User: The target is a carboxymuconolactone decarboxylase family protein from Occultella.

Target sequence: MNRISVADQFPDVHRRLLTLNREVETARRNADLDHAVVELVKVRASQINGCAFCTDMHAKDALVAGVTARQLAVLPTWRETPLFTPAERAALDLTESMSRLALTQHVPDEVYAAAADVFTDDQLAVVIWAAAVIQTFNALNVTCPKPLPEQDWPI

Starting minibinder: GLENIRWNFRLFRALYYKKAKLYGFDDDDFLDQKAILKEVFRRLRRKYAGDGRLVGIIDRALRIVDAAERLADTEERFRRIRELLGI

Folding the sequences together gives this model.
């Protein structure tokens, strides 16, 4: 059974979402926030939401940003390893809380405070925006899945 | 070394074309991707800072990236970097 492509049905709506995502990337650069942090946020949220397309795309973006294959391999168990910086760990913790709102209805004060301690207000806002926007892409692509590319990328 | 620089560039280029096909790039998308490619080469420059030959190659790559300003420059930019890297 094939599902519709929401982008094909309403391409202008899809384009505006892409524009919003681009503005978040511009904000990342303006906030001097490491690209690797944002791509780890996107990969982790996508893993939690079960979006294969988003996980595949953003794992590659993460590699471009300098995240290692080893970091990506252990990402679901990040709490148990020393492979992530304090900023990466704070962003991951916040992202996991934001990706489980349907279950918990809460982002713990200590999780927010730890992120606020590490990031400037502009950087923290970008982390939150990136985590929020990826949830939308995850929902669309889990509901109406896109196939993974037939051709893998050479590495 | 040089092969790692090649790998990072190939990955970036492949992902660039995939996204351009999926989403349709305009000049603003090009500028966002240009900034990311500069970040890639700057990271590599830091990694290989003790190797003057590799730093020289990366600095030439950065000049090529800086010169490209519009979507229409995509193919020329990538062609010149491929020549520089021998790929």
């Amino acid at each position: 059974m094939n599902r519709i492509s929401v982008a094909d049905q309403f391409p202008d709506v899809h384009r505006r979402l892409l524009t919003l995502n681009r503005e978040v990337e511009t904000a990342r650069r303006n906030a001097d926030l490491d690209h690797a942090v944002v791509e780890l946020v996107k990969v982790r949220a996508s893993q939690i939401n079960g979006c294969a397309f988003c996980t595949d795309m953003h794992a590659k973006d993460a590699l471009v940003a300098g995240v290692t294959a080893r970091q990506l391999a252990v990402l679901p168990t990040w709490r148990e390893t020393p492979l992530f910086t304090p900023a990466e760990r704070a962003a991951l913790d916040l992202t996991e809380s934001m990706s489980r709102l349907a279950l918990t209805q809460h982002v713990p004060d200590e999780v927010y405070a730890a992120a606020a301690d590490v990031f400037t207000d502009d950087q923290l806002a970008v982390v939150i925006w990136a985590a929020a926007v990826i949830q939308t892409f995850n929902a669309l692509n889990v509901t109406c899945p896109k196939p993974l590319p037939e051709q893998d990328w050479p590495i | 070394g040089l092969e790692n620089i090649r790998w990072n560039f190939r990955l970036f280029r492949a992902l660039y074309y995939k996204k351009a096909k999926l989403y349709g790039f305009d000049d603003d998308d090009f500028l966002d991707q240009k900034a990311i490619l500069k970040e890639v080469f700057r990271r590599l420059r830091r990694k290989y800072a003790g190797d003057g030959r590799l730093v020289g190659i990366i600095d030439r790559a950065l000049r090529i990236v800086d010169a490209a300003e519009r979507l229409a420059d995509t193919e020329e930019r990538f062609r010149r970097i491929r020549e520089l890297l021998g790929i």

Reply: Every structure and binding outcome here is a computed prediction, and nothing is measured.

User: After N8F/A14L, does the binder attach better than before?

Reply: No, it is predicted to attach far less well, with no dependable binding pose. In the starting design, binder N8 grazes target L63 and binder A14 rests against target W153. Both replacements are bulkier, so crowding is a plausible cause, though either could be responsible.

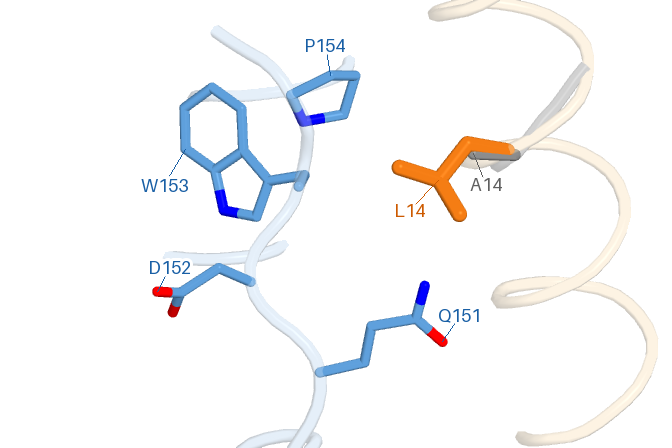
A14L beside target W153 and P154, with the old side chain gray, the new one orange and target residues blue. These views use one predicted model apiece and draw its polar contacts as dashes; the discussion ignores those that don't recur across predictions.

User: Does Y23E/D32N help or harm binding?

Reply: It harms predicted binding greatly, leaving no reliable pose. Binder Y23 lies against target L18, and binder D32 forms a salt bridge with target R29. Glutamate lacks the ring that covers the leucine, and neutral asparagine cannot keep the charge pairing.

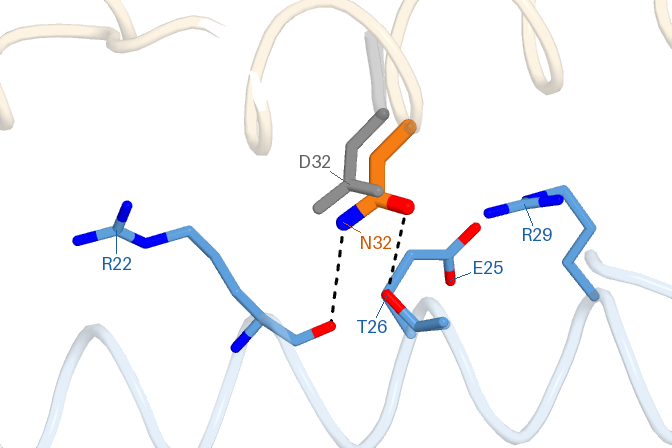
D32N with target R22, E25 and R29.

User: Does L11A/L15F weaken or strengthen binding?

Reply: It weakens it sharply in the prediction, and the binder finds no convincing placement. On the binder's first helix, L11 meets target L63 and V64, while L15 lies along target K60 and D61. Alanine may leave a hydrophobic gap, and phenylalanine may be too bulky next door.

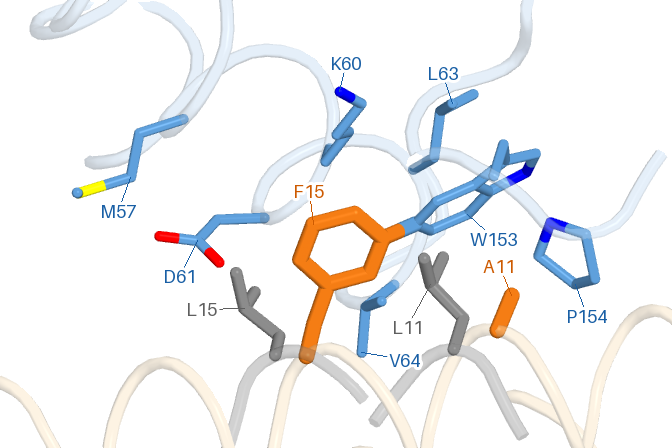
L11A/L15F with target K60, D61, L63 and V64.

User: What does K18S/K19M do to the interaction?

Reply: It loosens the modelled interaction so much that no pose is trustworthy. Binder K18 pairs with target D56 and stretches across M57, P149 and W153, while binder K19 pairs with target D61. Both charges go, and serine is probably too short to cover that nonpolar surface.

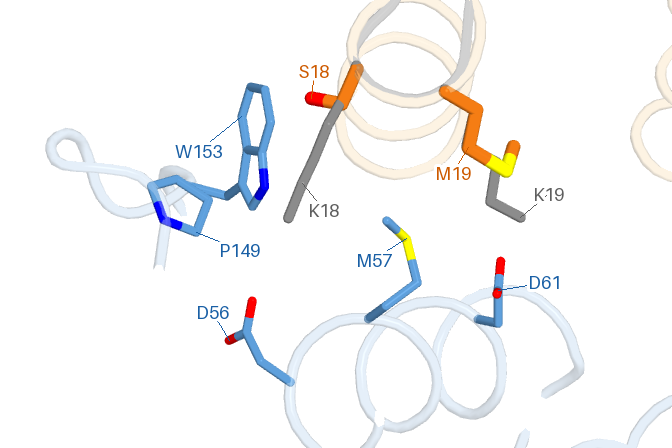
K18S/K19M laid onto the earlier design's pose, with target D56, M57, D61, P149 and W153.

User: Does F12V/A35G favour binding or disfavour it?

Reply: The prediction strongly disfavours it and settles on no firm pose. Binder F12 only brushes target V64, and binder A35 sits against target R29. These modest contacts hardly explain the loss, but glycine and valine both suit helices poorly, so the binder's own fold may suffer.

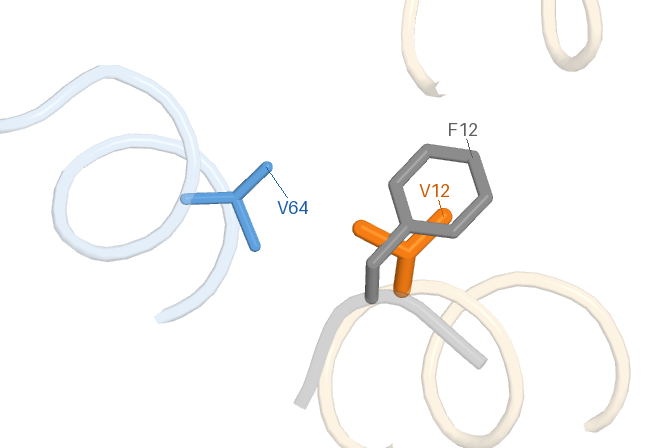
F12V beside target V64.

User: Does the binder attach better with D28Y/E39A?

Reply: No, attachment is predicted to be much poorer, and the pose becomes uncertain. On the binder's second helix, D28 touches target R22 and E39 makes a salt bridge with target R28. Removing acids from this arginine-rich face probably costs electrostatic attraction.

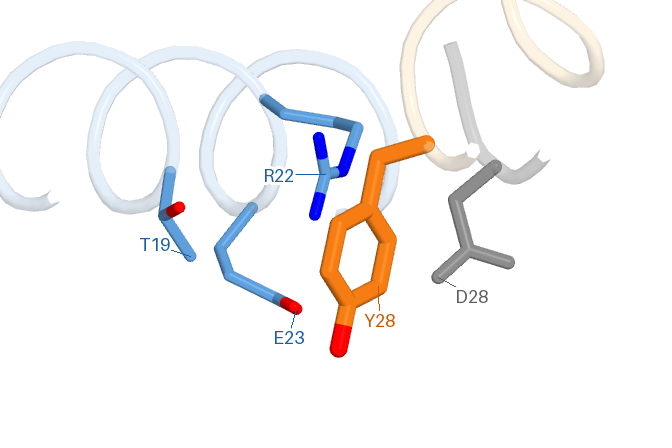
D28Y laid onto the earlier design's pose, with target T19, R22 and E23.

User: Is D28N/E39K a help or a harm?

Reply: A large predicted harm, again without a credible pose. Asparagine keeps the size of binder D28 but drops its charge, and binder K39 puts a positive charge where glutamate pairs with target R28. With the previous step, this suggests that charge matters here.

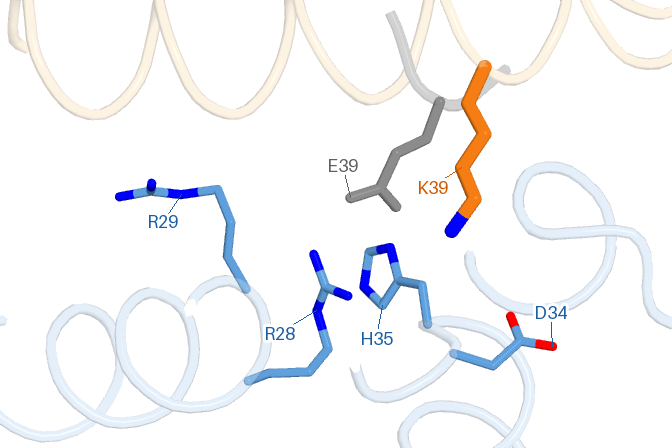
E39K with target R28, R29, D34 and H35.

User: Is binding stronger or weaker with L22K/A35V?

Reply: It is expected to be far weaker, with no well-defined pose. Binder L22 rests on target F53, a hydrophobic partner less suited to lysine. Branched valine may also fit badly where binder A35 meets target R29.

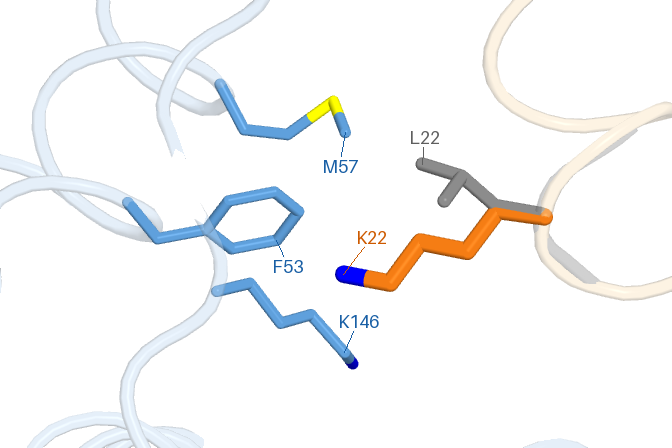
L22K laid onto the earlier design's pose, with target F53, M57 and K146.

User: How does N8H/R77M affect the interaction?

Reply: It tightens the predicted interaction, and this design replaces the starting one as the incumbent. Binder H8 skims target V64 as well as the L63 that asparagine reaches. Position 77, on the binder's fourth helix, has no lasting target contact before or after. Elsewhere, binder R43 gains a hydrogen bond to the backbone of target A65. The helices may seat a little better, but neither substitution can be credited alone.

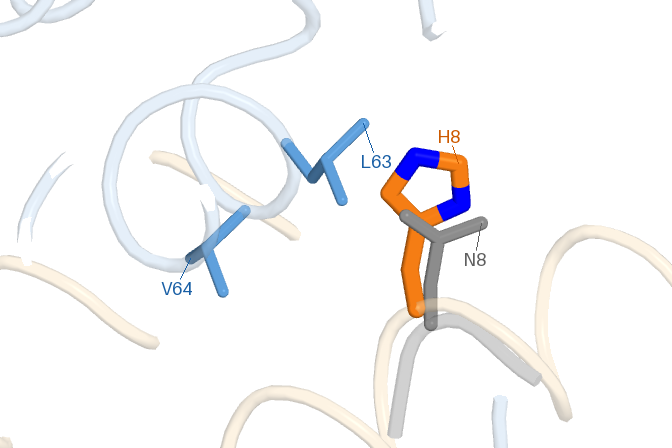
N8H beside target L63 and V64.

User: Is L15K/L22Y favourable or unfavourable?

Reply: Very unfavourable, as modelled. Binder K15 gains a salt bridge with target D61 and contact with V64, but gives up leucine's packing on K60. Binder Y22 keeps target F53 and adds P149, while binder R43 loses target G66. The new contacts evidently don't compensate, perhaps because a charge at 15 is costly to bury.

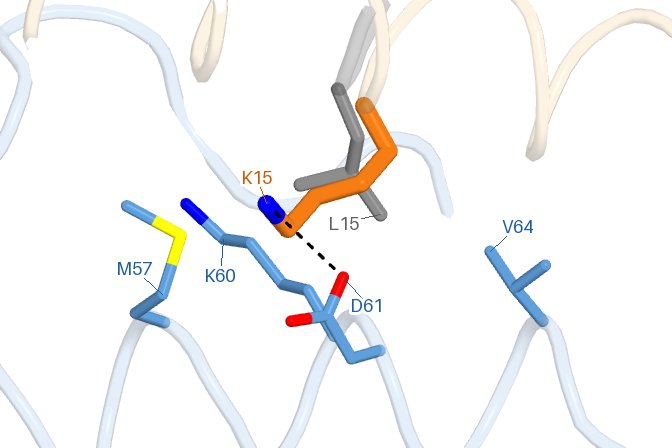
L15K with target M57, K60, D61 and V64.

User: Does Y23L/D28G make the binder attach better?

Reply: No, it is computed to attach far less well. In the incumbent, binder Y23 spans target H14 and L18, whereas leucine reaches only L18. Binder G28 all but loses the aspartate's contact with target R22. Less coverage and a more flexible helix could both contribute.

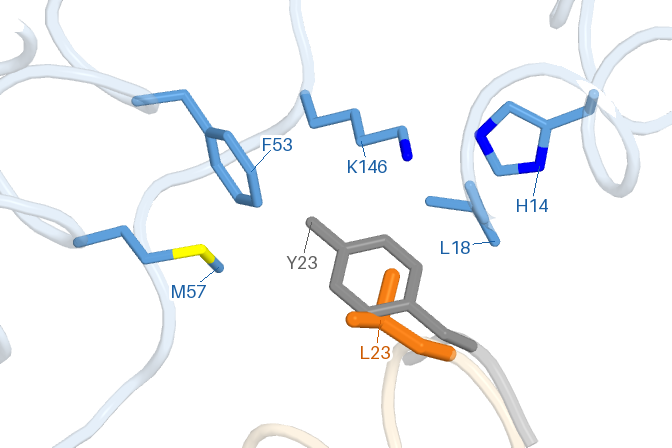
Y23L with target H14, L18 and F53.

User: Does W7V/D28Y help or harm?

Reply: It does severe harm in the prediction, and no dependable pose remains. Binder W7 bridges target L63 and I155, a span that valine is probably too small to cover. Binder D28 also loses its charge beside target R22, so the tryptophan's share is unclear.

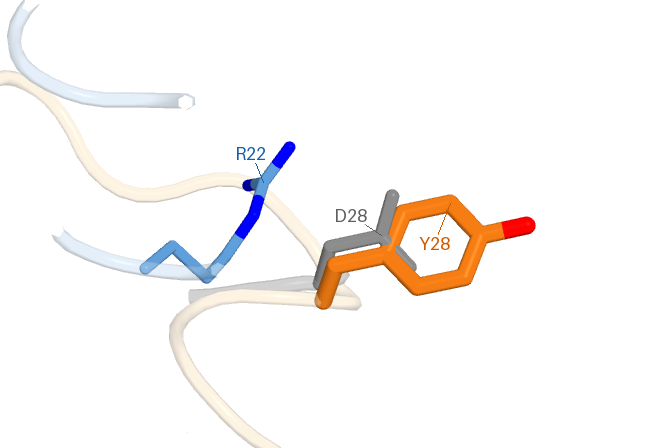
D28Y beside target R22.

User: Does L11V/G24L strengthen or weaken binding?

Reply: It greatly weakens predicted binding. Binder V11 keeps target V64 and touches P154 but loses L63, and binder A14 slips off target P154. In the binder's loop, L24 makes a backbone hydrogen bond to target R15, which glycine only grazes. Shortening residue 11 may spoil the packing, or the loop may need glycine's flexibility.

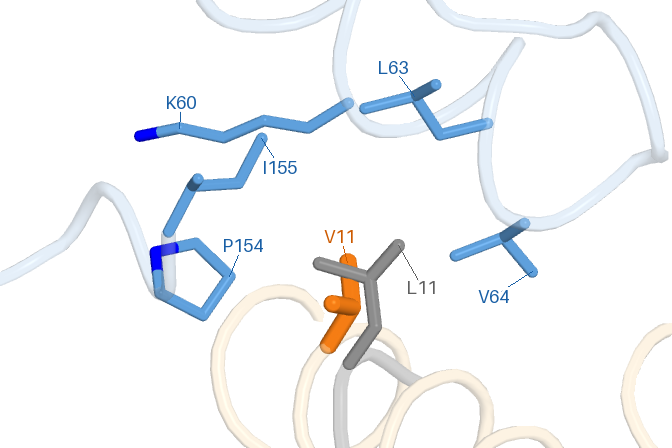
L11V with target L63, V64 and P154.

User: What happens to the interaction with L22N/Y23Q?

Reply: It loosens markedly in the model. Binder N22 trades packing on target F53 for a hydrogen bond to K146, and binder Q23 keeps target L18 but loses H14. Polar amides seem poor replacements on this largely hydrophobic patch.

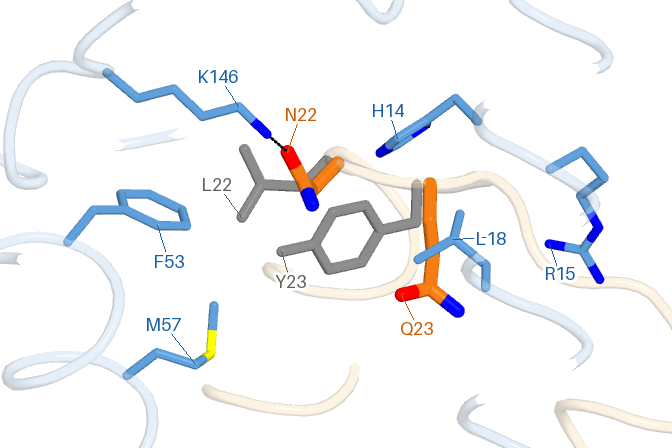
L22N/Y23Q with target H14, L18, F53 and K146.

User: Does W7F/V40Y favour or disfavour binding?

Reply: It heavily disfavours it, by prediction. Binder F7 no longer holds target L63 or I155, and binder Y40 only brushes target V64, where valine sits snugly. Binder H8, L22 and I36 gain packing on target V64, K146 and E25 respectively, which suggests a shifted fit that fails to make up the loss.

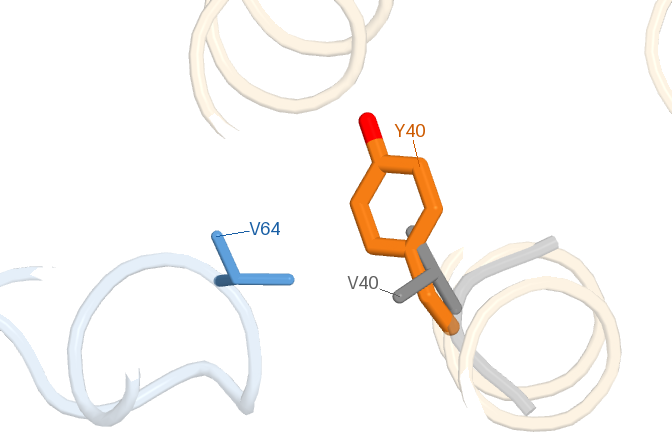
V40Y beside target V64.

User: Is attachment better after R10I/D28Q?

Reply: No, it is predicted to be worse. Binder residue 10 still touches target P154 and residue 28 still touches target R22, while binder D32 moves away from the like-charged target E25. These contacts don't explain the decline, although the lost charge at 28 might.

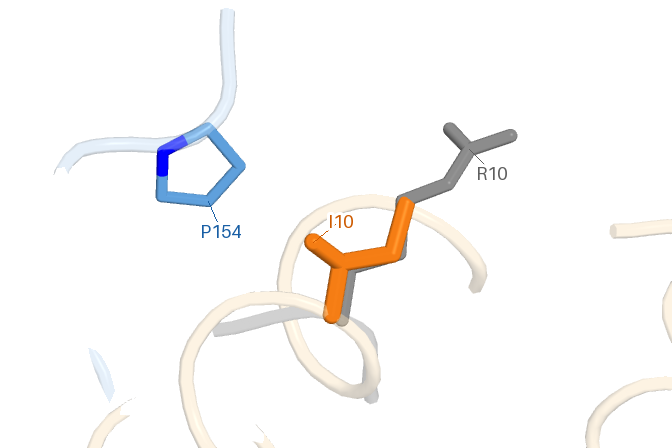
R10I beside target P154.

User: Does K18L/R42E help or harm?

Reply: It helps predicted binding, and this design becomes the incumbent. By now binder K18 lies on target P149 and W153 without its starting salt bridge. Leucine keeps P149 and exchanges W153 for M57, plausibly covering nonpolar surface that serine could not, without a charge near target K60. Binder residue 42 makes no steady target contact either way, but its charge reversal may contribute.

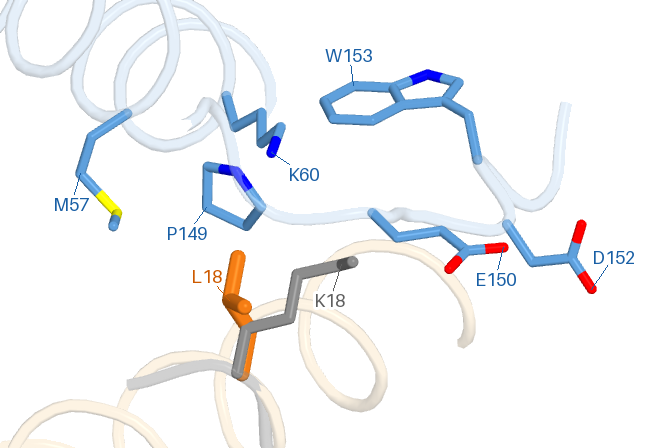
K18L with target M57, K60, P149 and W153.

User: Does F12L/R43K weaken or strengthen binding?

Reply: It weakens it in the prediction, so the incumbent stays. Binder R43 hydrogen-bonds to the backbone of target V64 and A65 and lies against A65 and G66. Lysine keeps the A65 bond and adds a salt bridge with target D34, but loses the rest. Binder L12 and H8 settle onto target V64, and binder D28 onto target R22, yet these gains apparently cannot replace arginine's broad, flat hydrogen-bonding group.

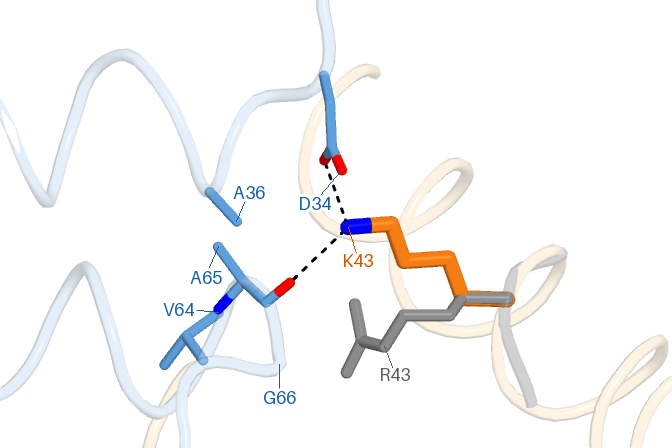
R43K with target D34, V64, A65 and G66.

User: Which design is best overall?

Reply: The one carrying N8H/K18L/R42E/R77M, which has a confidently modelled interface and is predicted to bind far better than the start.

Final sequence: GLENIRWHFRLFRALYYLKAKLYGFDDDDFLDQKAILKEVFERLRRKYAGDGRLVGIIDRALRIVDAAERLADTEEMFRRIRELLGI

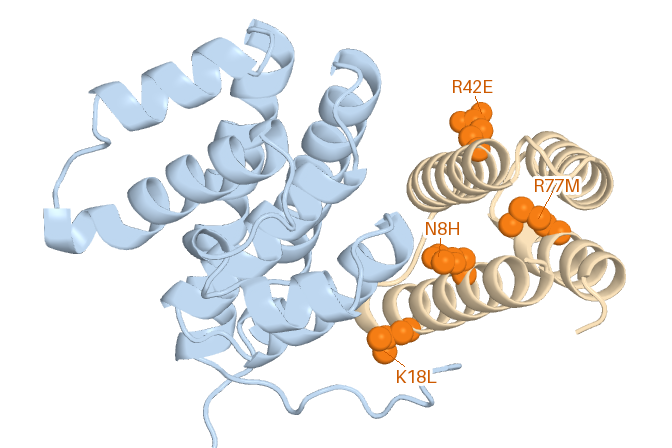
The final complex, with the target pale blue, the binder pale orange and side chains that differ from the start as orange spheres.

User: What does this target want from a binder?

Reply: The predictions favour a hydrophobic first helix, with binder W7 and L11 over target L63, V64 and I155, binder L15 against target K60, and binder L18 on target M57 and P149. Binder K19 adds a salt bridge to target D61, and the ring of binder Y23 covers target H14 and L18.

They also favour an acidic loop and second helix, where binder D26, D29, D32 and E39 pair with the target's arginines at 15, 22, 28 and 29. Further along, compact binder V40 meets target V64, and binder R43 grips the neighbouring target backbone.

Since substitutions come in pairs, individual effects remain inferences. The predictions argue against shrinking binder W7, L11 or Y23, making L15 or L22 polar, removing the acids at 28, 32 or 39, and putting glycine in the second helix. A new salt bridge or hydrogen bond seems a poor trade when it costs existing packing.